The chemical problem at this site on a Streptomyces lipoprotein was how to cover a mixed surface with a helical minibinder. A short helical stretch of the target offered aromatic rings beside a glutamate, while a neighboring loop combined charged and hydrophobic side chains with exposed backbone. All structures and outcomes here were computed rather than measured, so the predicted effects on binding may not hold.

Target sequence: MSRVLPAGRRLRWMTAVVVPALLSPLAGCSSSSTAVEACMAKQADSVSSTDLTGTYAGEGDAKGTTITLTSTDGRPGGTVTVHRWPTGDWYKSELGAEFNGSGTWSVRSGTGSDAHARVRLSLTEPRTFLNGDTLDKLSIAKGAGQTYLYEDDDPDVCPKFRLKMTTSRH

Starting binder: MSLEELKEILREFIRNRENEEPKEELKKVLEERKEKKEKGWFGKEEEIIMKVLLKKLEKKKKEGFDVDEAIEITKEILGQ

Backbone model:
């Protein structure tokens, strides 16, 4: 393979000057936003609940999963339904590996060193879950006409559990 | 005491590693649930929550927490 020759030569001076926008993943890939942005969109610091309203279809590990967020006037959230949502380890023997459910959601801006916005779910159907027993906290990526919800994980890779908005409703 | 209040107390107990005061509150709550079961007011959702609580308590015991009394009451509620 010829990759040995071009890499050594381009890296000396032209790569440092000419290709910061194209190949600067080395310069920019020390941040988690680079991996998220590469596969989805820019991680959101602040979004309104109306911007998040819609139906989302799962990709990656979330394939076959859906979530629908409906906004409630005067609130930073509303009602949620989930389909084929991961049950988690605690309840799997009682409810199966996936479940259909509903409840409420809210969105909050980040604070301090964690500046990014988050969606929080409060699943009230089924009524069995304690907080944190299933996936109930999602990060938001938004940009270029795309909106995603995703589970935080290794910041250096594309989040495996991610959901892309397919139907926007206001 | 409602199901949501039970869930909140259990959440606080499971999260709290220093359990002296919450431990007594948990015991009181579990005894109330035992009485509800004996009176036939115990639903399937409460049973599932108690089964999961038992799993969480067994894990806490393996981690060295003093939860033997809570485990005993929870097993009694479940008929185990």

The binder had 80 residues, and every residue named with a higher number belongs to the target. Binder helix 1 lay against the target loop at R127 to N131, while helix 3 reached from R127 and T128 across to W90, Y91 and E94. Each design was made from, and compared with, the best one so far, which I call the template.

The first design combined E45Y, I48V and K51F in helix 3. E45 had formed a salt bridge with R127 and touched T128, I48 had rested against Y91, E94 and T128, and K51 had paired with E94. The predicted effect was strongly negative, and no reliable complex emerged. Removing charge pairs while shrinking a hydrophobic side chain may have cost too much, though the shares could not be separated.

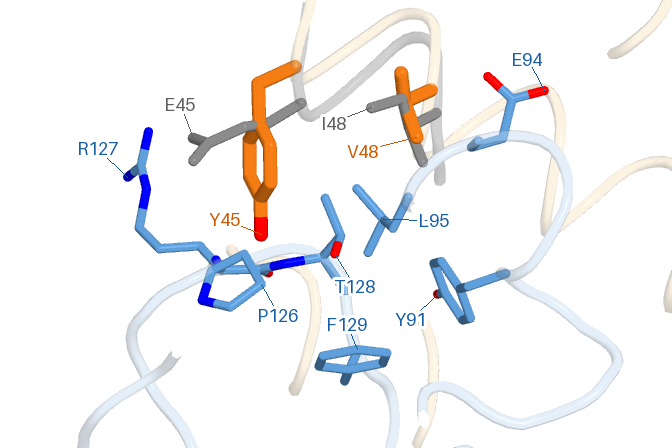
I48V and E45Y laid onto the template's pose near Y91, E94, R127 and T128, with old side chains in gray, new ones in orange and target residues in blue. Only one of the repeated predictions is pictured each time, with dashes for its possible hydrogen bonds; the text counts only contacts that most of the models share.

Next came K51N and V52W, at the lysine paired with E94 and the valine nestled against W90 and Y91. This had a large negative predicted effect, leaving the binder's placement uncertain. Asparagine cannot form a salt bridge, and tryptophan may have been too bulky beside the target's rings.

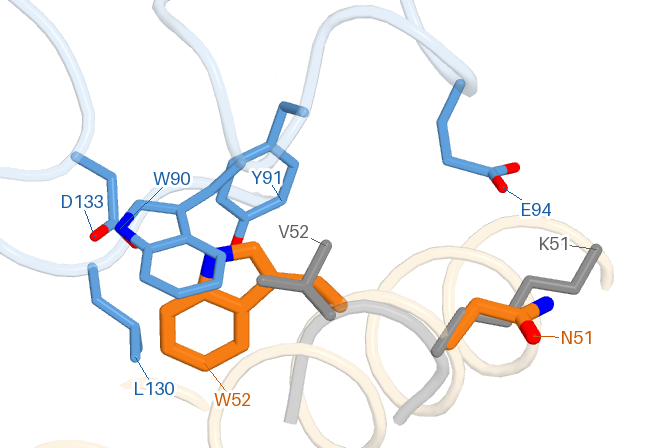
V52W and K51N laid onto the template's pose beside W90, Y91 and E94.

L10I altered a helix 1 leucine that only grazed L130, and came with E25I in helix 2, which had no lasting target contact. The prediction was positive, and both entered the template. I10 now sat against L130, while I25 stayed off the interface. Branching closer to the backbone may have suited the target's leucine, although an indirect contribution from I25 remained possible.

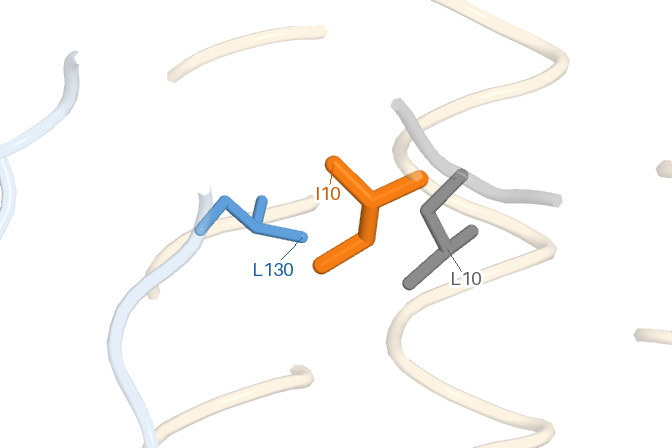
L10I beside the target's L130.

L3H and R11G replaced a leucine lying against R127 and an arginine that, in this template, just brushed L130. Together they were strongly negative in the prediction. H3 still met R127, but G11 held no contact, the binder shifted, and K51 lost its packing against E94. Glycine may have loosened helix 1, and histidine offered a more polar surface than leucine.

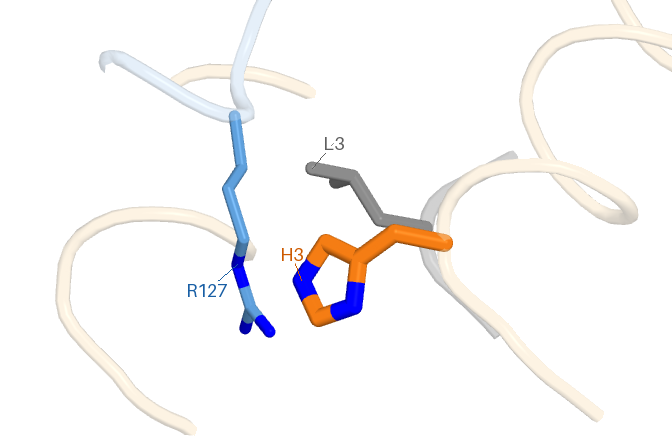
L3H beside R127, with the old binder laid onto the new pose.

The following design paired E12Q, at a position with no steady contact, with I49L, whose isoleucine touched T128. Its predicted effect was positive, so it became the template. L49 kept the T128 contact, Q12 remained uninvolved, and K7 gained packing against T128. Leucine is the better helix former and may have settled helix 3, but neither replacement was tested alone.

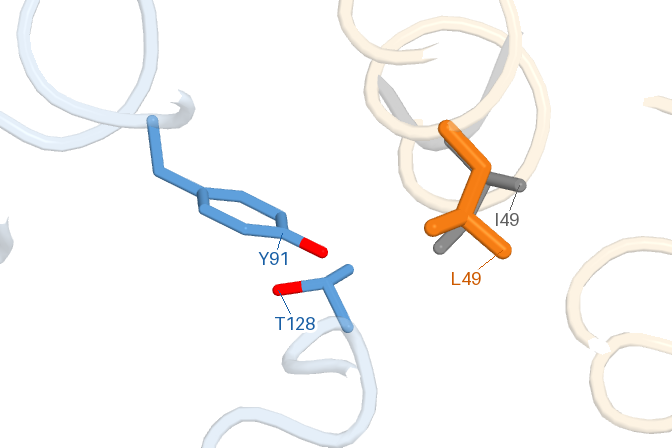
I49L near Y91 and T128.

E45D, L49Q and K55E were then tried together. E45 had paired with R127 and touched T128, L49 had also touched T128, and K55 had lain on W90, hydrogen bonding to its backbone and to S93. The predicted result was heavily negative, with no dependable binding position. Glutamine made a hydrophobic contact polar and glutamate reversed the charge at 55, either of which could have been responsible.

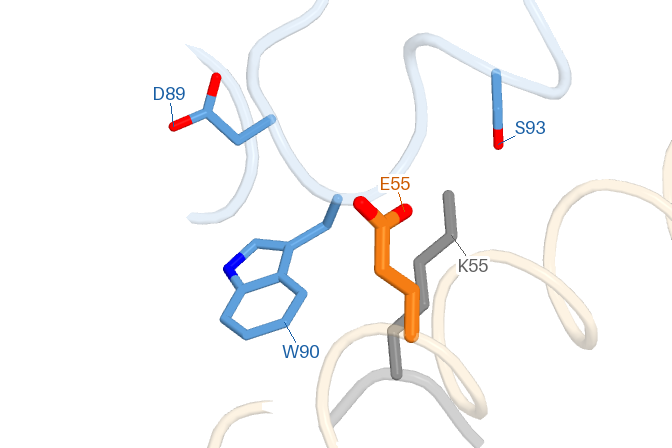
K55E laid onto the template's pose near D89, W90 and S93.

K56D, on its own, changed a lysine that leaned on W90 and formed a salt bridge with D133. The predicted effect was sharply negative, and the complex could no longer be modelled with confidence. Aspartate probably faced repulsion from D133, and it lacked the long carbon chain with which lysine covers an aromatic ring.

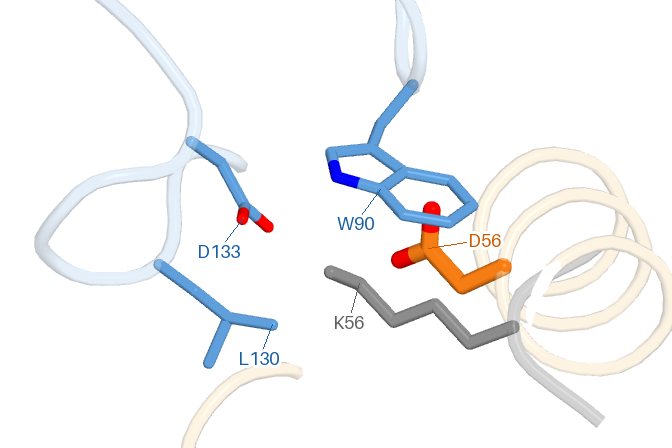
K56D laid onto the template's pose among W90, L130 and D133.

L3K removed the leucine against R127, while I10L returned the L130 contact to its starting residue. The prediction turned strongly negative. Neither new side chain held on to the target, the binder moved, and K7 lost its hydrogen bonds to the R127 and F129 backbone along with its T128 contact. Since L10 had been tolerated at the start, the likelier culprit was a positive charge placed beside R127.

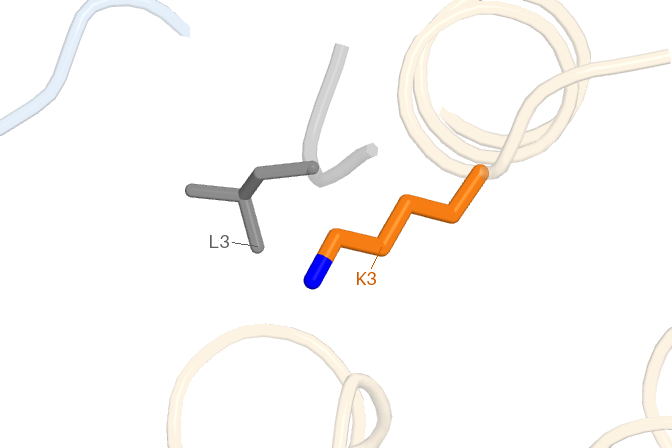
L3K, with the old binder laid onto the new pose and no target residue close enough to draw.

Another design made L3F at the same R127 contact, along with P22A and V29A at helix 2 positions that did not engage the target. Here the predicted effect was positive, and all three were carried forward. F3 covered both R127 and T128, and R11 packed against N131. E45 gained a hydrogen bond to the R127 backbone and another from its own backbone to T128, although it and K7 lost their packing on T128. A flat ring plausibly suited the arginine, but the alanines, still away from the target, may have helped by steadying their helix.

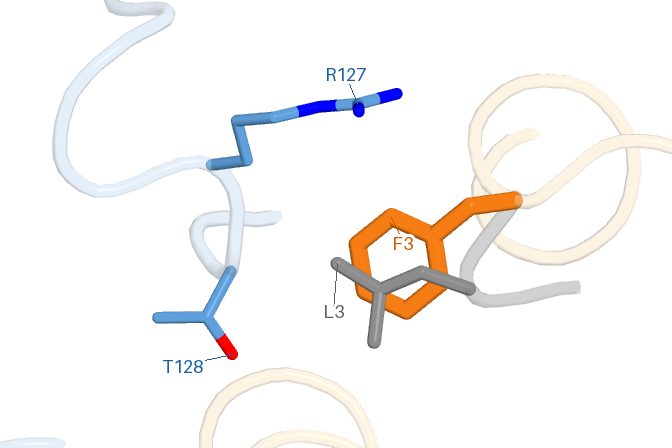
L3F beside R127 and T128.

E4K and R11Y changed a glutamate that formed a salt bridge with R127 and the arginine resting on N131. A large negative effect was predicted, and no trustworthy arrangement was found. Lysine would have turned attraction to R127 into repulsion, and a rigid tyrosine may have fitted poorly at N131.

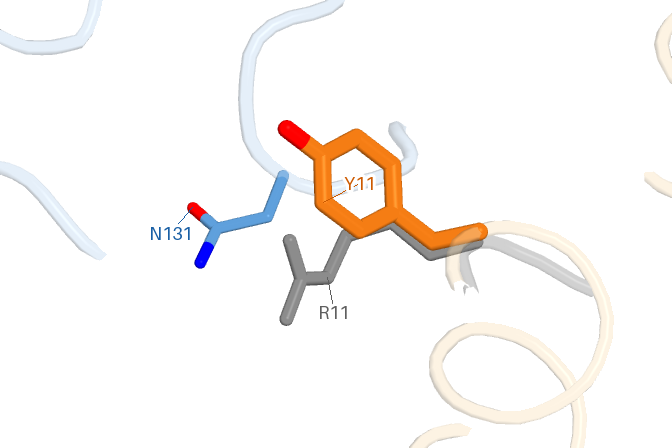
R11Y laid onto the template's pose beside N131.

K7Y and K59V replaced two lysines. K7 had hydrogen bonded to the backbone of R127 and F129 while lying along L130, and K59 had touched W90. The predicted effect was again very negative, without a convincing complex. Tyrosine probably could not reproduce the way lysine's amine donates to several backbone carbonyls, and valine may have fallen short of W90.

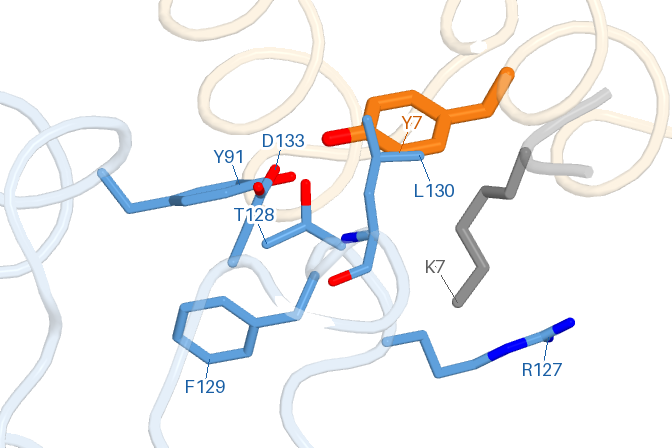
K7Y laid onto the template's pose near R127, F129 and L130.

I48E was a single replacement of the isoleucine tucked among Y91, E94 and T128. It proved strongly negative in the prediction, with the binding mode left unresolved. The likely cause was a carboxylate pushed into a sheltered spot, right beside the like charge of E94.

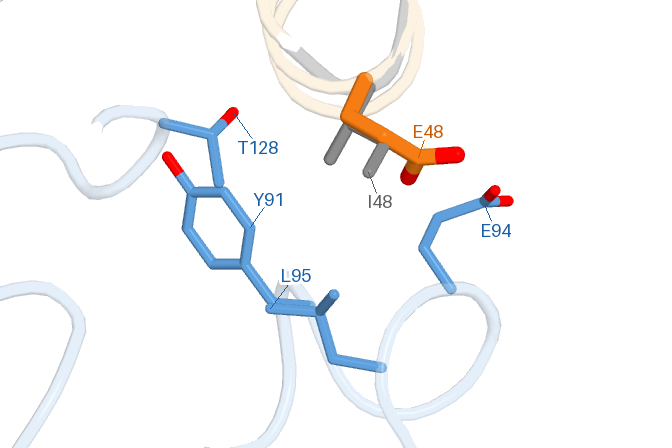
I48E laid onto the template's pose among Y91, E94, L95 and T128.

E45D then came by itself. The glutamate had packed on R127 and hydrogen bonded to its backbone, while its own backbone bonded to T128. The predicted effect was positive, and D45 joined the template. Aspartate kept those interactions and added packing against T128, perhaps because the shorter side chain fitted more closely under the loop. In hindsight, this pointed to L49Q or K55E as the trouble in the earlier design containing D45.

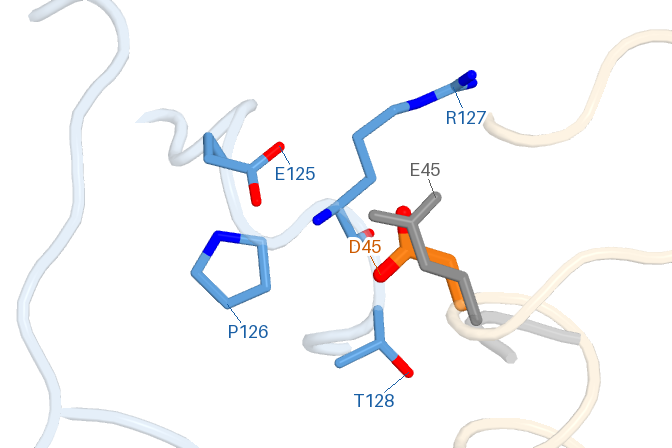
E45D beside P126, R127 and T128.

K7E and K56H altered the lysine bound to the loop backbone and the lysine that touched W90 and L130 and paired with D133. For this pair, the predicted effect was deeply negative. The binder shifted: E7 bonded to Y91 instead, and H56 kept only W90. F3 moved from R127 and T128 to F129, I10 left L130 for W90, and R11 also reached W90. These new contacts apparently did not compensate for the lost backbone bonds and salt bridge.

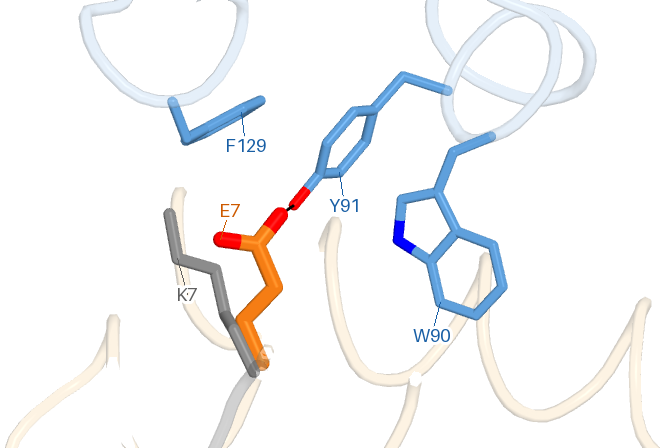
K7E near W90, Y91 and F129, with the old binder laid onto the new pose.

F3R, D45E and I48M changed the ring and the aspartate that both met R127 and T128, plus the isoleucine among Y91, E94 and T128. The prediction was markedly negative and yielded no reliable placement. E45 had served in earlier templates, so suspicion fell mainly on an arginine facing R127 or a flexible methionine replacing the branched isoleucine.

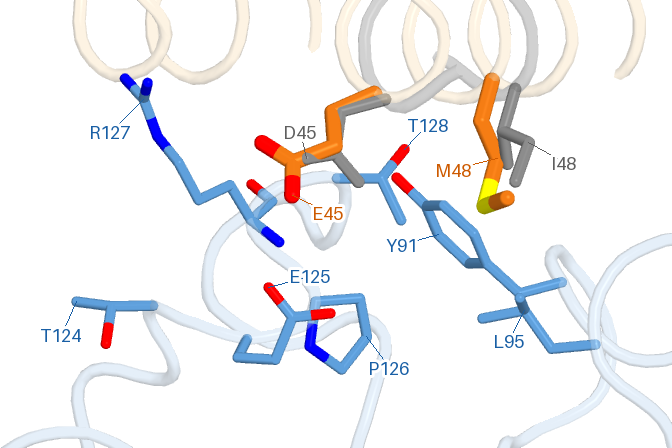
I48M and D45E laid onto the template's pose near Y91, L95, R127 and T128.

F3Y alone added a hydroxyl to the ring covering R127 and T128. Its predicted effect was negative, though not drastically so. Y3 kept both contacts and D45 gained a salt bridge with R127, but the backbones of D45 and L49 lost their hydrogen bonds to T128. The hydroxyl may have nudged the loop away from helix 3.

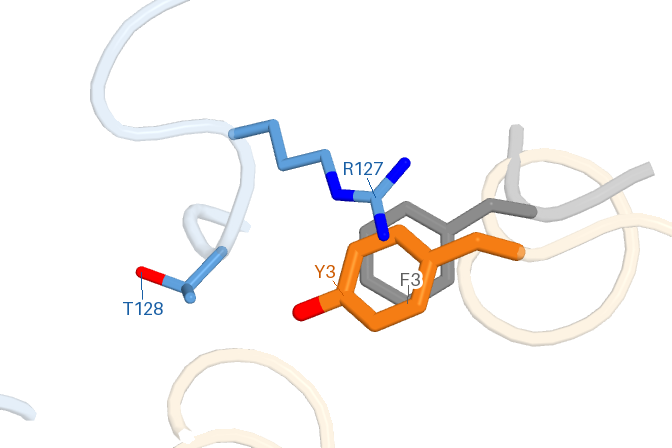
F3Y beside R127 and T128.

E4K, D45N and K55Q replaced the salt bridge partner of R127, the aspartate against R127 and T128, and the lysine that lay on W90 and bonded to S93. The combined predicted effect was strongly negative, and the binder found no well-defined position. Stripping negative charge from around R127 was a plausible cause, although losing K55 could also have mattered.

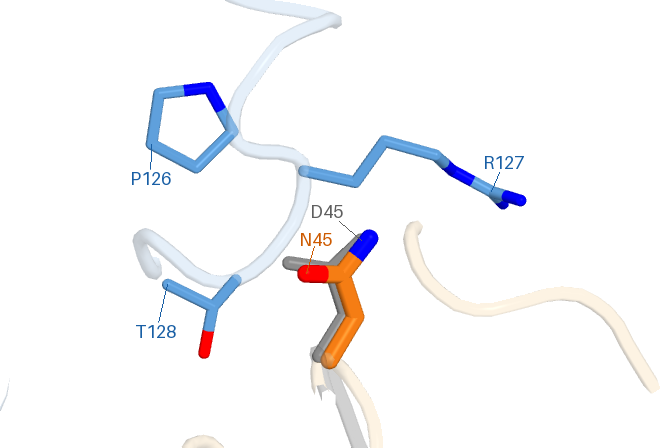
D45N laid onto the template's pose beside P126, R127 and T128.

F3Y was also combined with K55L, changing the ring on R127 and T128 and the lysine at W90 and S93. This time the negative predicted effect was large. Y3 only skimmed T128, L55 kept W90 but not the S93 bond, and R11 left N131. D45 again gained its salt bridge as the D45 and L49 backbone bonds to T128 disappeared. Since F3Y alone had been milder, K55L seemed to add a cost, probably because leucine has no polar tip.

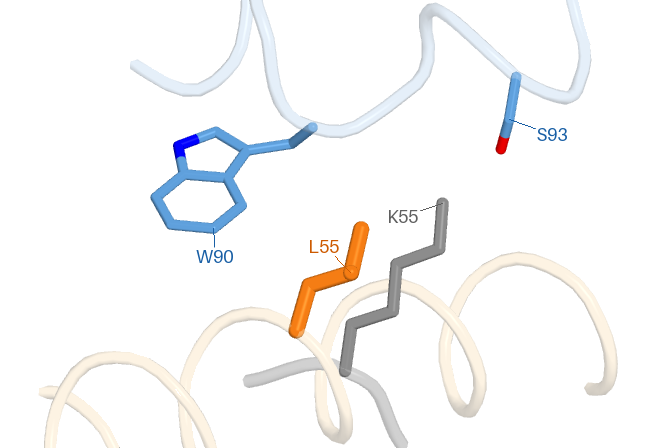
K55L beside W90 and S93.

The best design overall was the template completed by E45D, carrying L3F, L10I, E12Q, P22A, E25I, V29A, E45D and I49L. Its predicted binding was far better than the start's, and its interface was modelled with confidence.

Final binder: MSFEELKEIIRQFIRNRENEEAKEILKKALEERKEKKEKGWFGKDEEILMKVLLKKLEKKKKEGFDVDEAIEITKEILGQ

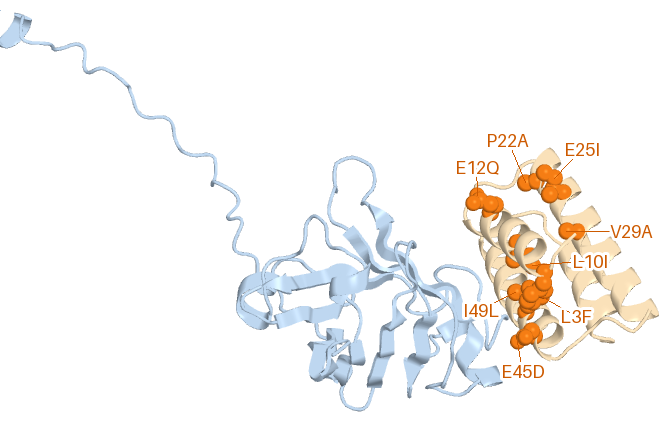
The whole final complex, with the target in pale blue, the binder in pale orange and side chains that differ from the start as orange spheres.

What the predictions favored at the target loop was a nonpolar ring at binder position 3 over R127 and T128, with acidic neighbors E4 and D45, the shorter acid being preferred at 45. K7 supplied hydrogen bonds to the loop backbone, I10 and L49 met L130, and R11 reached N131. On the target's aromatic side, they favored compact hydrophobic residues, I48 and V52, surrounded by lysines: K51 for E94, K55 for W90 and S93, K56 for W90 and D133, and K59 for W90.

The clearest things to avoid, each tested singly, were an acid at 48 or 56 and a tyrosine at 3. Combined replacements also argued, less directly, against positive charge at 3 or 4, bulk at 52, glycine at 11, a polar residue at 49, and giving up the interface lysines. The changes at 12, 22, 25 and 29 made no steady target contact and were never isolated, so their value remained unknown.